The starting design was a 116-residue nanobody (VHH) modelled against a PadR family transcriptional regulator from a Candidatus Woesearchaeota archaeon. The target sequence may represent one domain of that protein.

Target: MNPVFDYINKMREDCNMKGFLEFQVLSMIGKRDMCGSEIRVEIGKRKGCIPSPGTVYPVLKDLNEKGLIKETKTSGKEKKYSITQKGRKELLRNKRIFLTMFKEIVS

Starting design: QVQLVESGGGLVQPRGSLRLSCAASGFTSDFLFMSWYRQAPGKEREMVSTILAVGGITNYSDSVKGRFTISRDNAKNTVYLHMNSLKPEDTAVYYCNAMSPSAFPWGQGTQVTVSS

Co-folded model of the target and the binder:
Amino acid sequence: MNPVFDYINKMREDCNMKGFLEFQVLSMIGKRDMCGSEIRVEIGKRKGCIPSPGTVYPVLKDLNEKGLIKETKTSGKEKKYSITQKGRKELLRNKRIFLTMFKEIVS
Amino acid sequence: QVQLVESGGGLVQPRGSLRLSCAASGFTSDFLFMSWYRQAPGKEREMVSTILAVGGITNYSDSVKGRFTISRDNAKNTVYLHMNSLKPEDTAVYYCNAMSPSAFPWGQGTQVTVSS
Repeated sequence: MNPVFDYINKMREDCNMKGFLEFQVLSMIGKRDMCGSEIRVEIGKRKGCIPSPGTVYPVLKDLNEKGLIKETKTSGKEKKYSITQKGRKELLRNKRIFLTMFKEIVS
Repeated sequence: QVQLVESGGGLVQPRGSLRLSCAASGFTSDFLFMSWYRQAPGKEREMVSTILAVGGITNYSDSVKGRFTISRDNAKNTVYLHMNSLKPEDTAVYYCNAMSPSAFPWGQGTQVTVSS
């Protein structure tokens, strides 16, 4: 049993890793403007994690309320989001947090 | 649109060595770690080794520890798997994978065959 490999596989397969989903959503929006359905499709392509609308839309609401993303333009019936400058700073912080946690698990 | 391409596989005699390469192209700045997996015929894909994108910390499965070394060349966006003391049970297709919050790209795989 390798606890490092178990942790990595959990990150790939488990949509219920609380802080990681916010990091995923923010990172995707940072690459291009996206709506909730596009985010679910993109995560679902990885087969290990298919978050429900009941999971993704509260994350978008929270990120928007924190000023990390902003609404830009409606795509059909669904709002599209852009990352803000504050959101880009938060991405860098999240990357450091997850790498630090991984380093602690390995050590 | 991140792509990973493995190379360096081939036929090798027992106790021989090979170096596998995984070249990454596209947006790689959000990679957290890169890993090598392998899949032997009739078996499930298993992780062999992993390396953090920053700091160079590595980890290995028990079956390869002491024989395989993972390393990274940041300038080339390439990860290597140096395989020494190869055994017939190392025969498999070896896959490269990267983990990021936005993408989980896989390579196409490279065949390693260790003759008996």

All structures and binding outcomes here were computed, and none was measured. Residues are numbered sequentially along each chain, not by an antibody scheme.

The binder lay across a largely helical surface, using all three CDR loops and part of its framework. In CDR1, L32 and F33 rested on target F23, L99, I8 and M11, while D30 formed a salt bridge with target K31. CDR2 covered target L99, F102, K103 and V106 and reached the target's N-terminus. CDR3 met target R12, F20, Q24, S27 and their neighbours, and framework Y37, M47 and W106 extended the interface over target N9, F5 and R12.

## Mutant 1: S102->L

S102, in CDR3, lay against target S27 and K31 and hydrogen-bonded to the latter. With leucine there, the predicted grip on the target was about the same, and the starting design remained the working design. L102 added contact with target M28 and a backbone hydrogen bond to target R46, but the bond to K31 was lost, as was binder F27's contact with that lysine. Gains and losses may have cancelled.

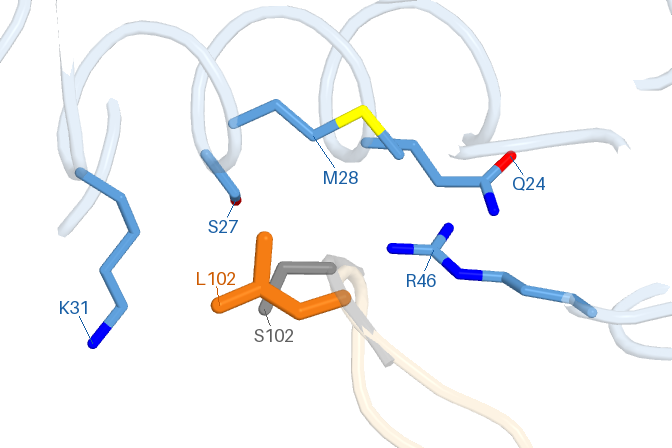
S102->L with target S27, M28, K31 and R46; in all close-ups the old side chain is gray, the new one orange and target residues blue. Dashes in these pictures mark polar contacts in a single prediction; the text follows the consensus of the predictions, so the two can differ.

## Mutant 2: V54->E

V54, in CDR2, touched target L99. With glutamate, the predicted interface was better than that of the working design, and the edit was carried forward. E54 kept the L99 contact and formed salt bridges with target K95 and R96. Its methylene groups probably stood in for valine while its carboxylate reached the neighbouring positive charges.

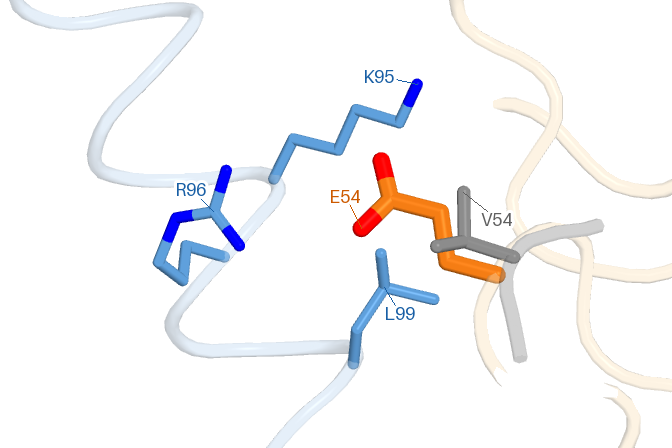
V54->E with target K95, R96 and L99.

## Mutant 3: P101->L

P101, in CDR3, sat against target F20, F23, Q24 and S27. With leucine in its place, the complex was predicted to be far less stable. The mutant could not be placed reliably on the target. Proline's compact ring may both fit this site and hold the loop in shape.

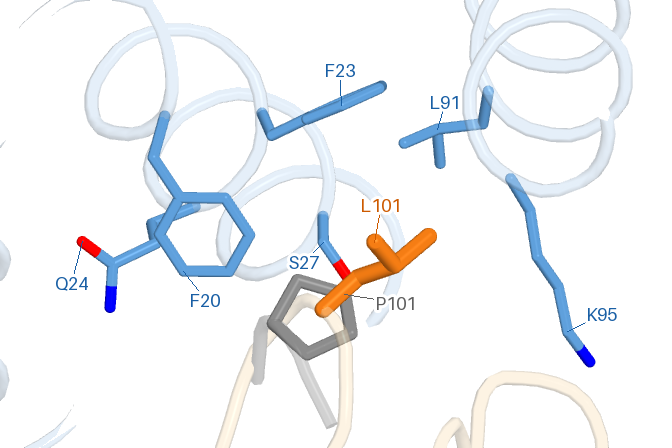
P101->L with target F20, F23, Q24 and S27.

## Mutant 4: L32->P/F33->W

In CDR1, L32 contacted target F23 and L99, and F33 contacted target I8, M11 and F102. The paired edits greatly loosened the predicted grip, and no dependable binding geometry emerged. Proline could have distorted the loop, or tryptophan overfilled the hydrophobic site, but their effects could not be separated.

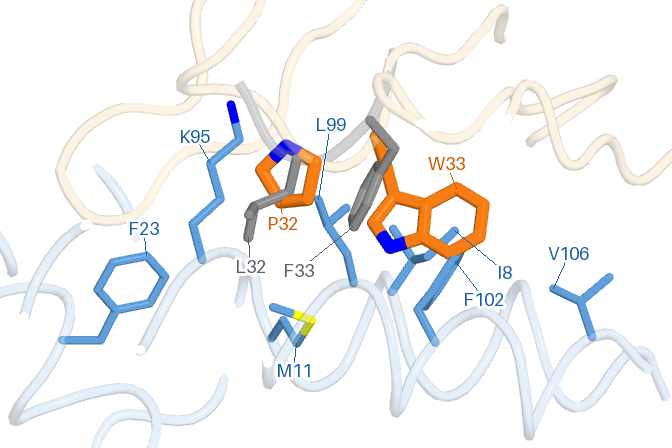
L32->P/F33->W, laid onto the earlier design's pose, with target I8, M11, F23, L99 and F102.

## Mutant 5: L32->F

This edit put an aromatic ring in place of the leucine that met target F23 and L99. The modelled interface was worse than the working design's, and the binder's placement became uncertain. Since phenylalanine is also hydrophobic, size or shape was the likelier problem.

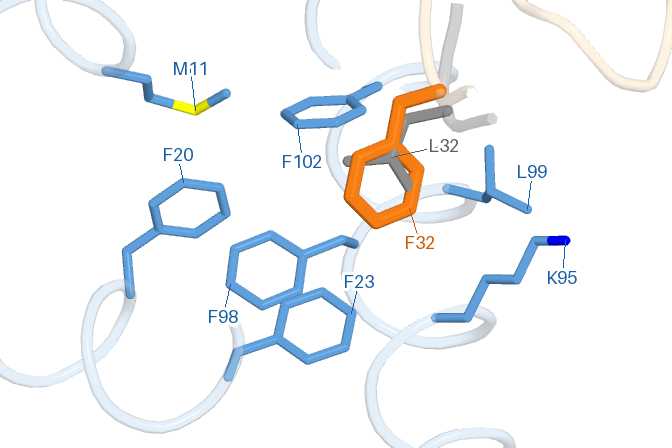
L32->F with target F23, K95, F98 and L99.

## Mutant 6: L52->Y

L52, in CDR2, leaned on target F102 and K103. With tyrosine, the computed complex was much less stable and had no well-defined arrangement. A large ring with a polar tip may have been hard to accommodate against this helix.

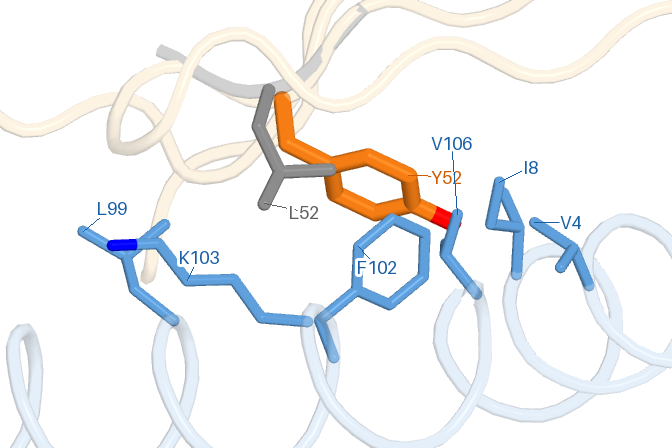
L52->Y, laid onto the earlier design's pose, with target L99, F102, K103 and V106.

## Mutant 7: D30->Y

D30, in CDR1, hydrogen-bonded to target S27. Changing it to tyrosine loosened the predicted grip, and the model gave no trustworthy contacts. A small acidic residue plausibly suited this polar spot, near target K31, better than a bulky neutral one.

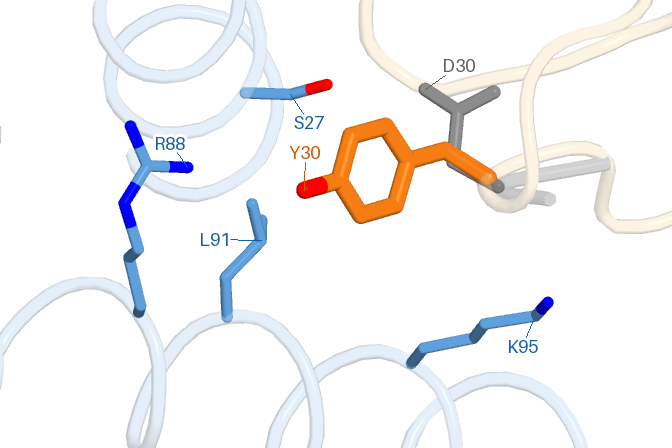
D30->Y with target S27, R88, L91 and K95.

## Mutant 8: F31->R

F31, in CDR1, only grazed target K95. With arginine, the predicted interface was about equal to the working design's, and the edit was not kept. R31 was just as peripheral, which probably explains the tolerance. Elsewhere, binder L32 and F104 gained contacts with target K95 and K47, respectively, and binder S61 left target F5.

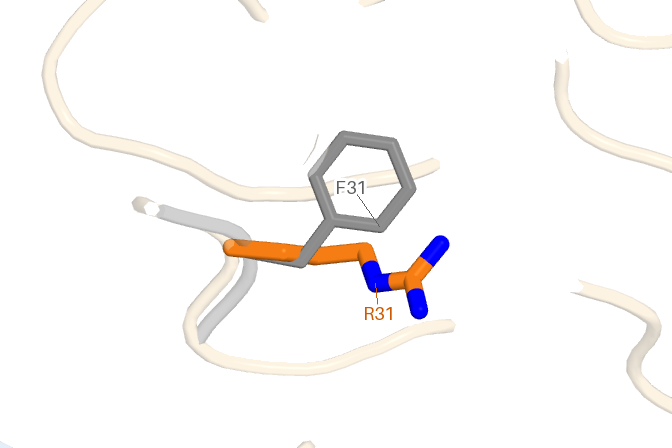
F31->R, with no target residue close enough to be drawn.

## Mutant 9: N59->D

N59, in CDR2, hydrogen-bonded to target N2 and touched target V4 and F5. With aspartate, the complex was expected to be far less stable, and its geometry could not be established. The two residues are similar in size, so the cost probably came from losing the amide's hydrogen-bond donor or putting a charge beside nonpolar residues.

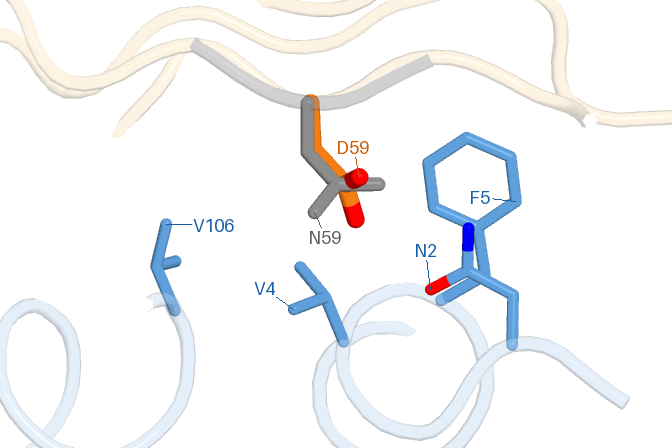
N59->D, laid onto the earlier design's pose, with target N2, V4 and F5.

## Mutant 10: M99->F

M99, in CDR3, contacted target M11 and R12. Phenylalanine left the predicted grip about as it was and was not adopted. F99 kept both contacts and reached target F20, while binder S102 lost a backbone hydrogen bond to target R46. The ring apparently fitted without bringing a net benefit.

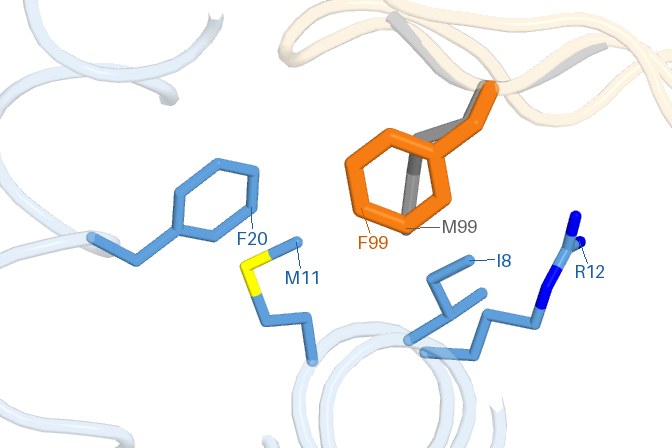
M99->F with target M11, R12 and F20.

## Mutant 11: S102->L

In the working design, which carried E54, S102 touched target S27 and K31 and bonded to target R46 through its backbone. With leucine, the predicted interface was better, and the edit was carried forward. L102 preserved these interactions and added target M28, while binder T50 gained target F5 and F102. Unlike in mutant 1, the serine had no hydrogen bond to K31 to give up, which may have let the added hydrophobic contact pay off.

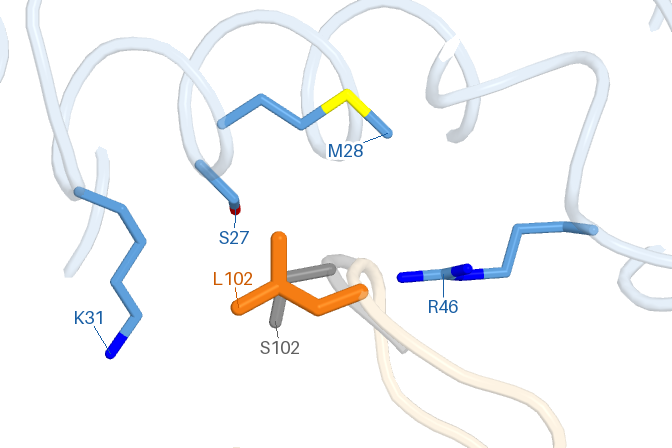
S102->L with target S27, M28, K31 and R46.

## Mutant 12: M99->V/A103->G

In CDR3, M99 now contacted target M11, R12 and F20, and A103 brushed target R46. With both side chains trimmed, the complex was predicted to be more stable, and the pair entered the working design. V99 retained only R12, and G103 remained marginal, but binder F33 gained target Y7 and binder F104 gained target M11. Reduced bulk or a more pliable loop may have let these aromatic residues settle closer. Neither edit was tested alone.

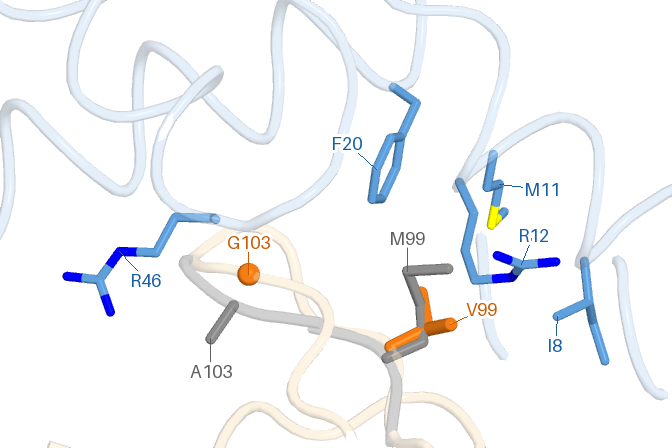
M99->V/A103->G with target M11, R12, F20 and R46.

## Mutant 13: G55->L

G55, in CDR2, made no persistent contact with the target. Leucine there loosened the predicted grip greatly. L55 reached target K103, but binder L32, F33 and T50 lost target F98, Y7 and F102, respectively. Glycine may permit a turn that leucine strains, shifting the binder off its hydrophobic contacts.

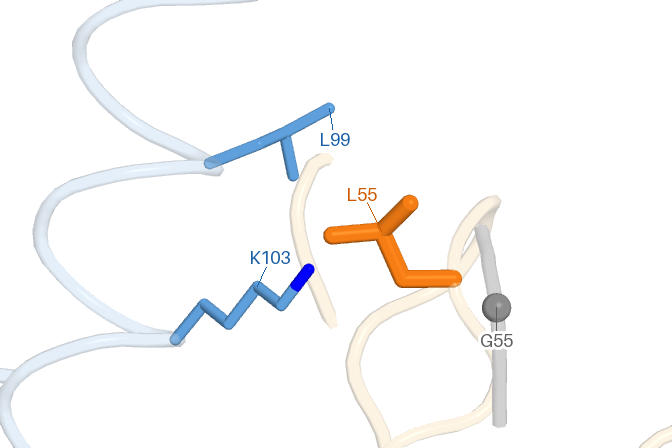
G55->L with target L99 and K103.

## Mutant 14: G55->L/T58->P

The same glycine edit was combined with proline at CDR2 residue T58, which had skimmed target V106. The computed interface was far worse than the working design's. L55 again met target K103, P58 had no lasting contact, and the three contacts lost in mutant 13 were lost again. G55->L could have accounted for the result by itself.

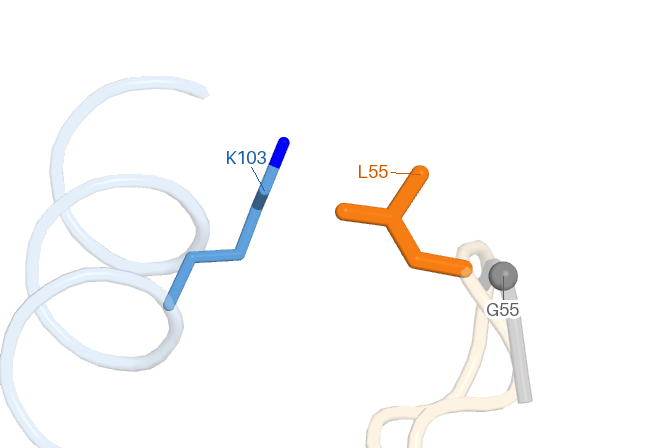
G55->L, from the G55->L/T58->P mutant, with target K103.

## Mutant 15: L52->A

L52 now touched target L99, F102 and K103. With alanine, the complex was predicted to be about as stable as before, and leucine was retained. A52 contacted only F102, binder V99 moved from target R12 to M11, and binder F27 left target K31. Taken with mutant 6, this suggested that the position tolerated lost bulk better than added bulk.

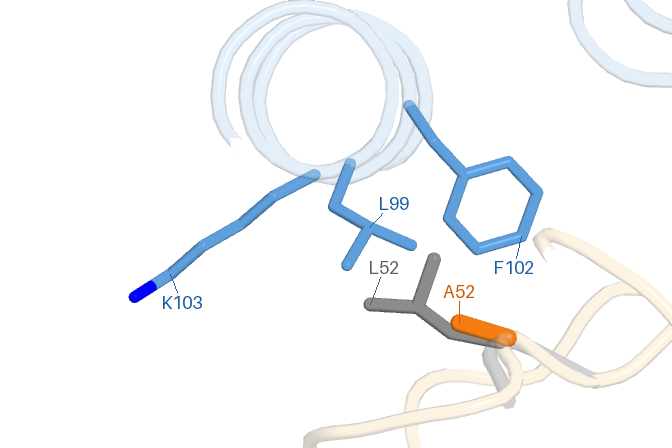
L52->A with target L99, F102 and K103.

## Mutant 16: T28->V/G55->L

Neither T28 in CDR1 nor G55 in CDR2 consistently touched the target. With both edited, the predicted grip was much looser. V28 stayed clear and L55 met target K103, while binder T50, L52 and E54 lost target F102, K103 and L99, respectively. Losses clustered in CDR2 again pointed to the glycine edit.

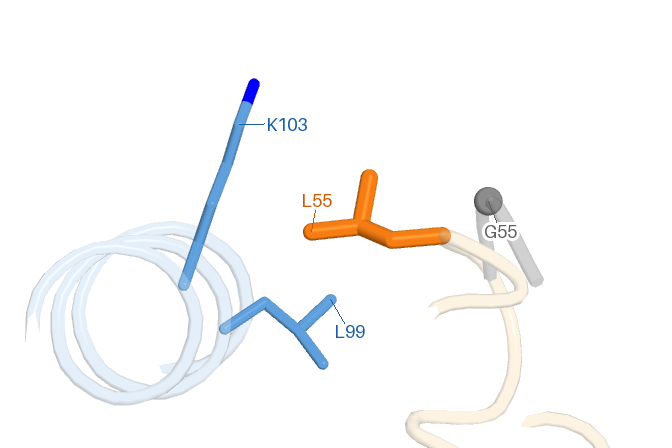
G55->L, from the T28->V/G55->L mutant, with target L99 and K103.

## Mutant 17: A53->I

A53, in CDR2, had no regular partner on the target. With isoleucine, the predicted interface was worse than the working design's. I53 found no partner either, and binder F27 and L32 lost target K31 and F98, respectively. The effect was presumably indirect, perhaps through crowding of the adjacent CDR1.

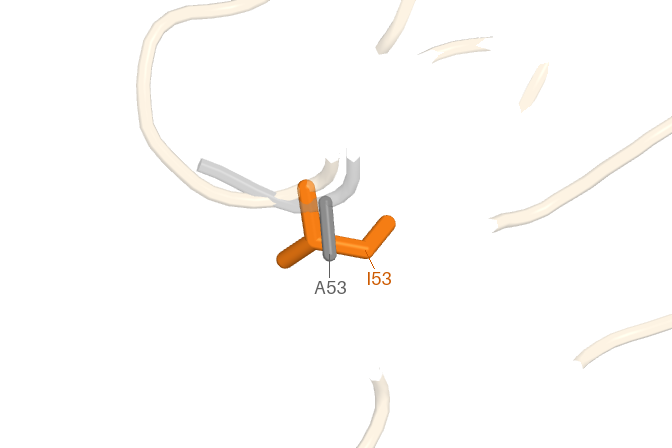
A53->I, with no target residue close enough to be drawn.

## Mutant 18: F31->I

F31 still lay at the fringe of the interface, near target K95. With isoleucine, the modelled complex was far less stable. I31 was equally marginal, and only binder F27's contact with target K31 disappeared, too little to explain so large a change. Since arginine had been tolerated in an earlier background, isoleucine's β-branching may have disturbed the loop.

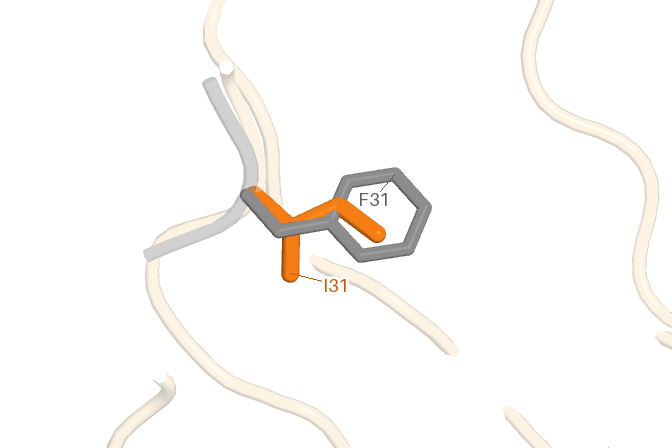
F31->I, with no target residue close enough to be drawn.

## Mutant 19: M34->I/G55->L

M34, in CDR1, was like G55 in having no sustained target contact. Editing both loosened the predicted grip. I34 remained out of contact, L55 touched target L99 and K103, and binder N59 gained target F5. However, binder F27, F33 and T50 lost target K31, Y7 and F102, respectively. The setback was smaller than with G55->L alone, so M34->I may have partly compensated.

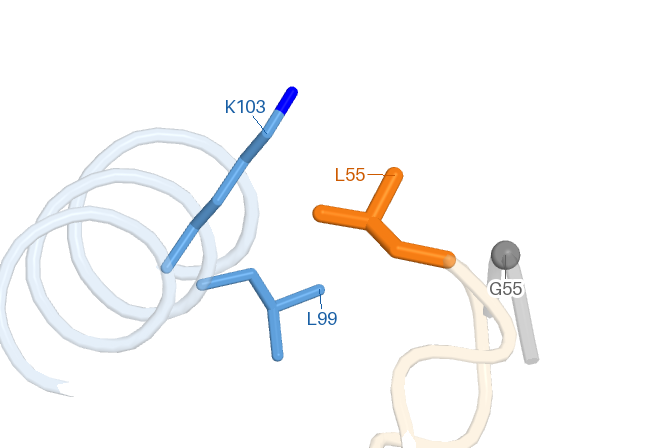
G55->L, from the M34->I/G55->L mutant, with target L99 and K103.

## The final design

The best design overall was mutant 12, carrying V54->E/M99->V/S102->L/A103->G. It was predicted to bind far better than the starting design, although its interface was modelled with only moderate confidence.

Final design: QVQLVESGGGLVQPRGSLRLSCAASGFTSDFLFMSWYRQAPGKEREMVSTILAEGGITNYSDSVKGRFTISRDNAKNTVYLHMNSLKPEDTAVYYCNAVSPLGFPWGQGTQVTVSS

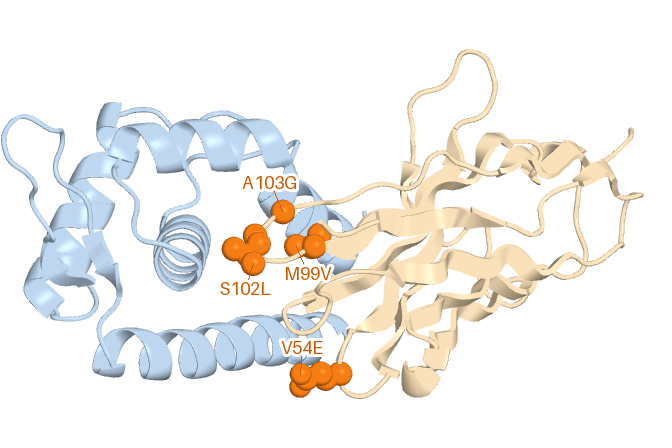
The whole final complex, with the target pale blue, the binder pale orange and side chains that differ from the start as orange spheres.

The predictions favored a closely fitted hydrophobic centre, with binder L32 against target F23, F98 and L99, F33 against target Y7, I8, M11 and F102, and P101 against target F23, Q24 and S27. Binder M47, T50, I57 and F104 extended this surface but were not varied. At the edges, the models preferred an acidic side chain at binder position 54 to pair with target K95, a neutral amide at 59 beside target N2 and, once E54 was present, leucine at 102 to reach target M28. The small residues V99 and G103 were favored as a pair.

The predictions argued against larger aromatic residues at binder positions 30, 32 and 52, leucine at 101, aspartate at 59 and isoleucine at 31. They also favored keeping A53 and G55 small: although neither consistently touched the target, every mutant that enlarged one of them lost contacts elsewhere and was predicted to bind less well.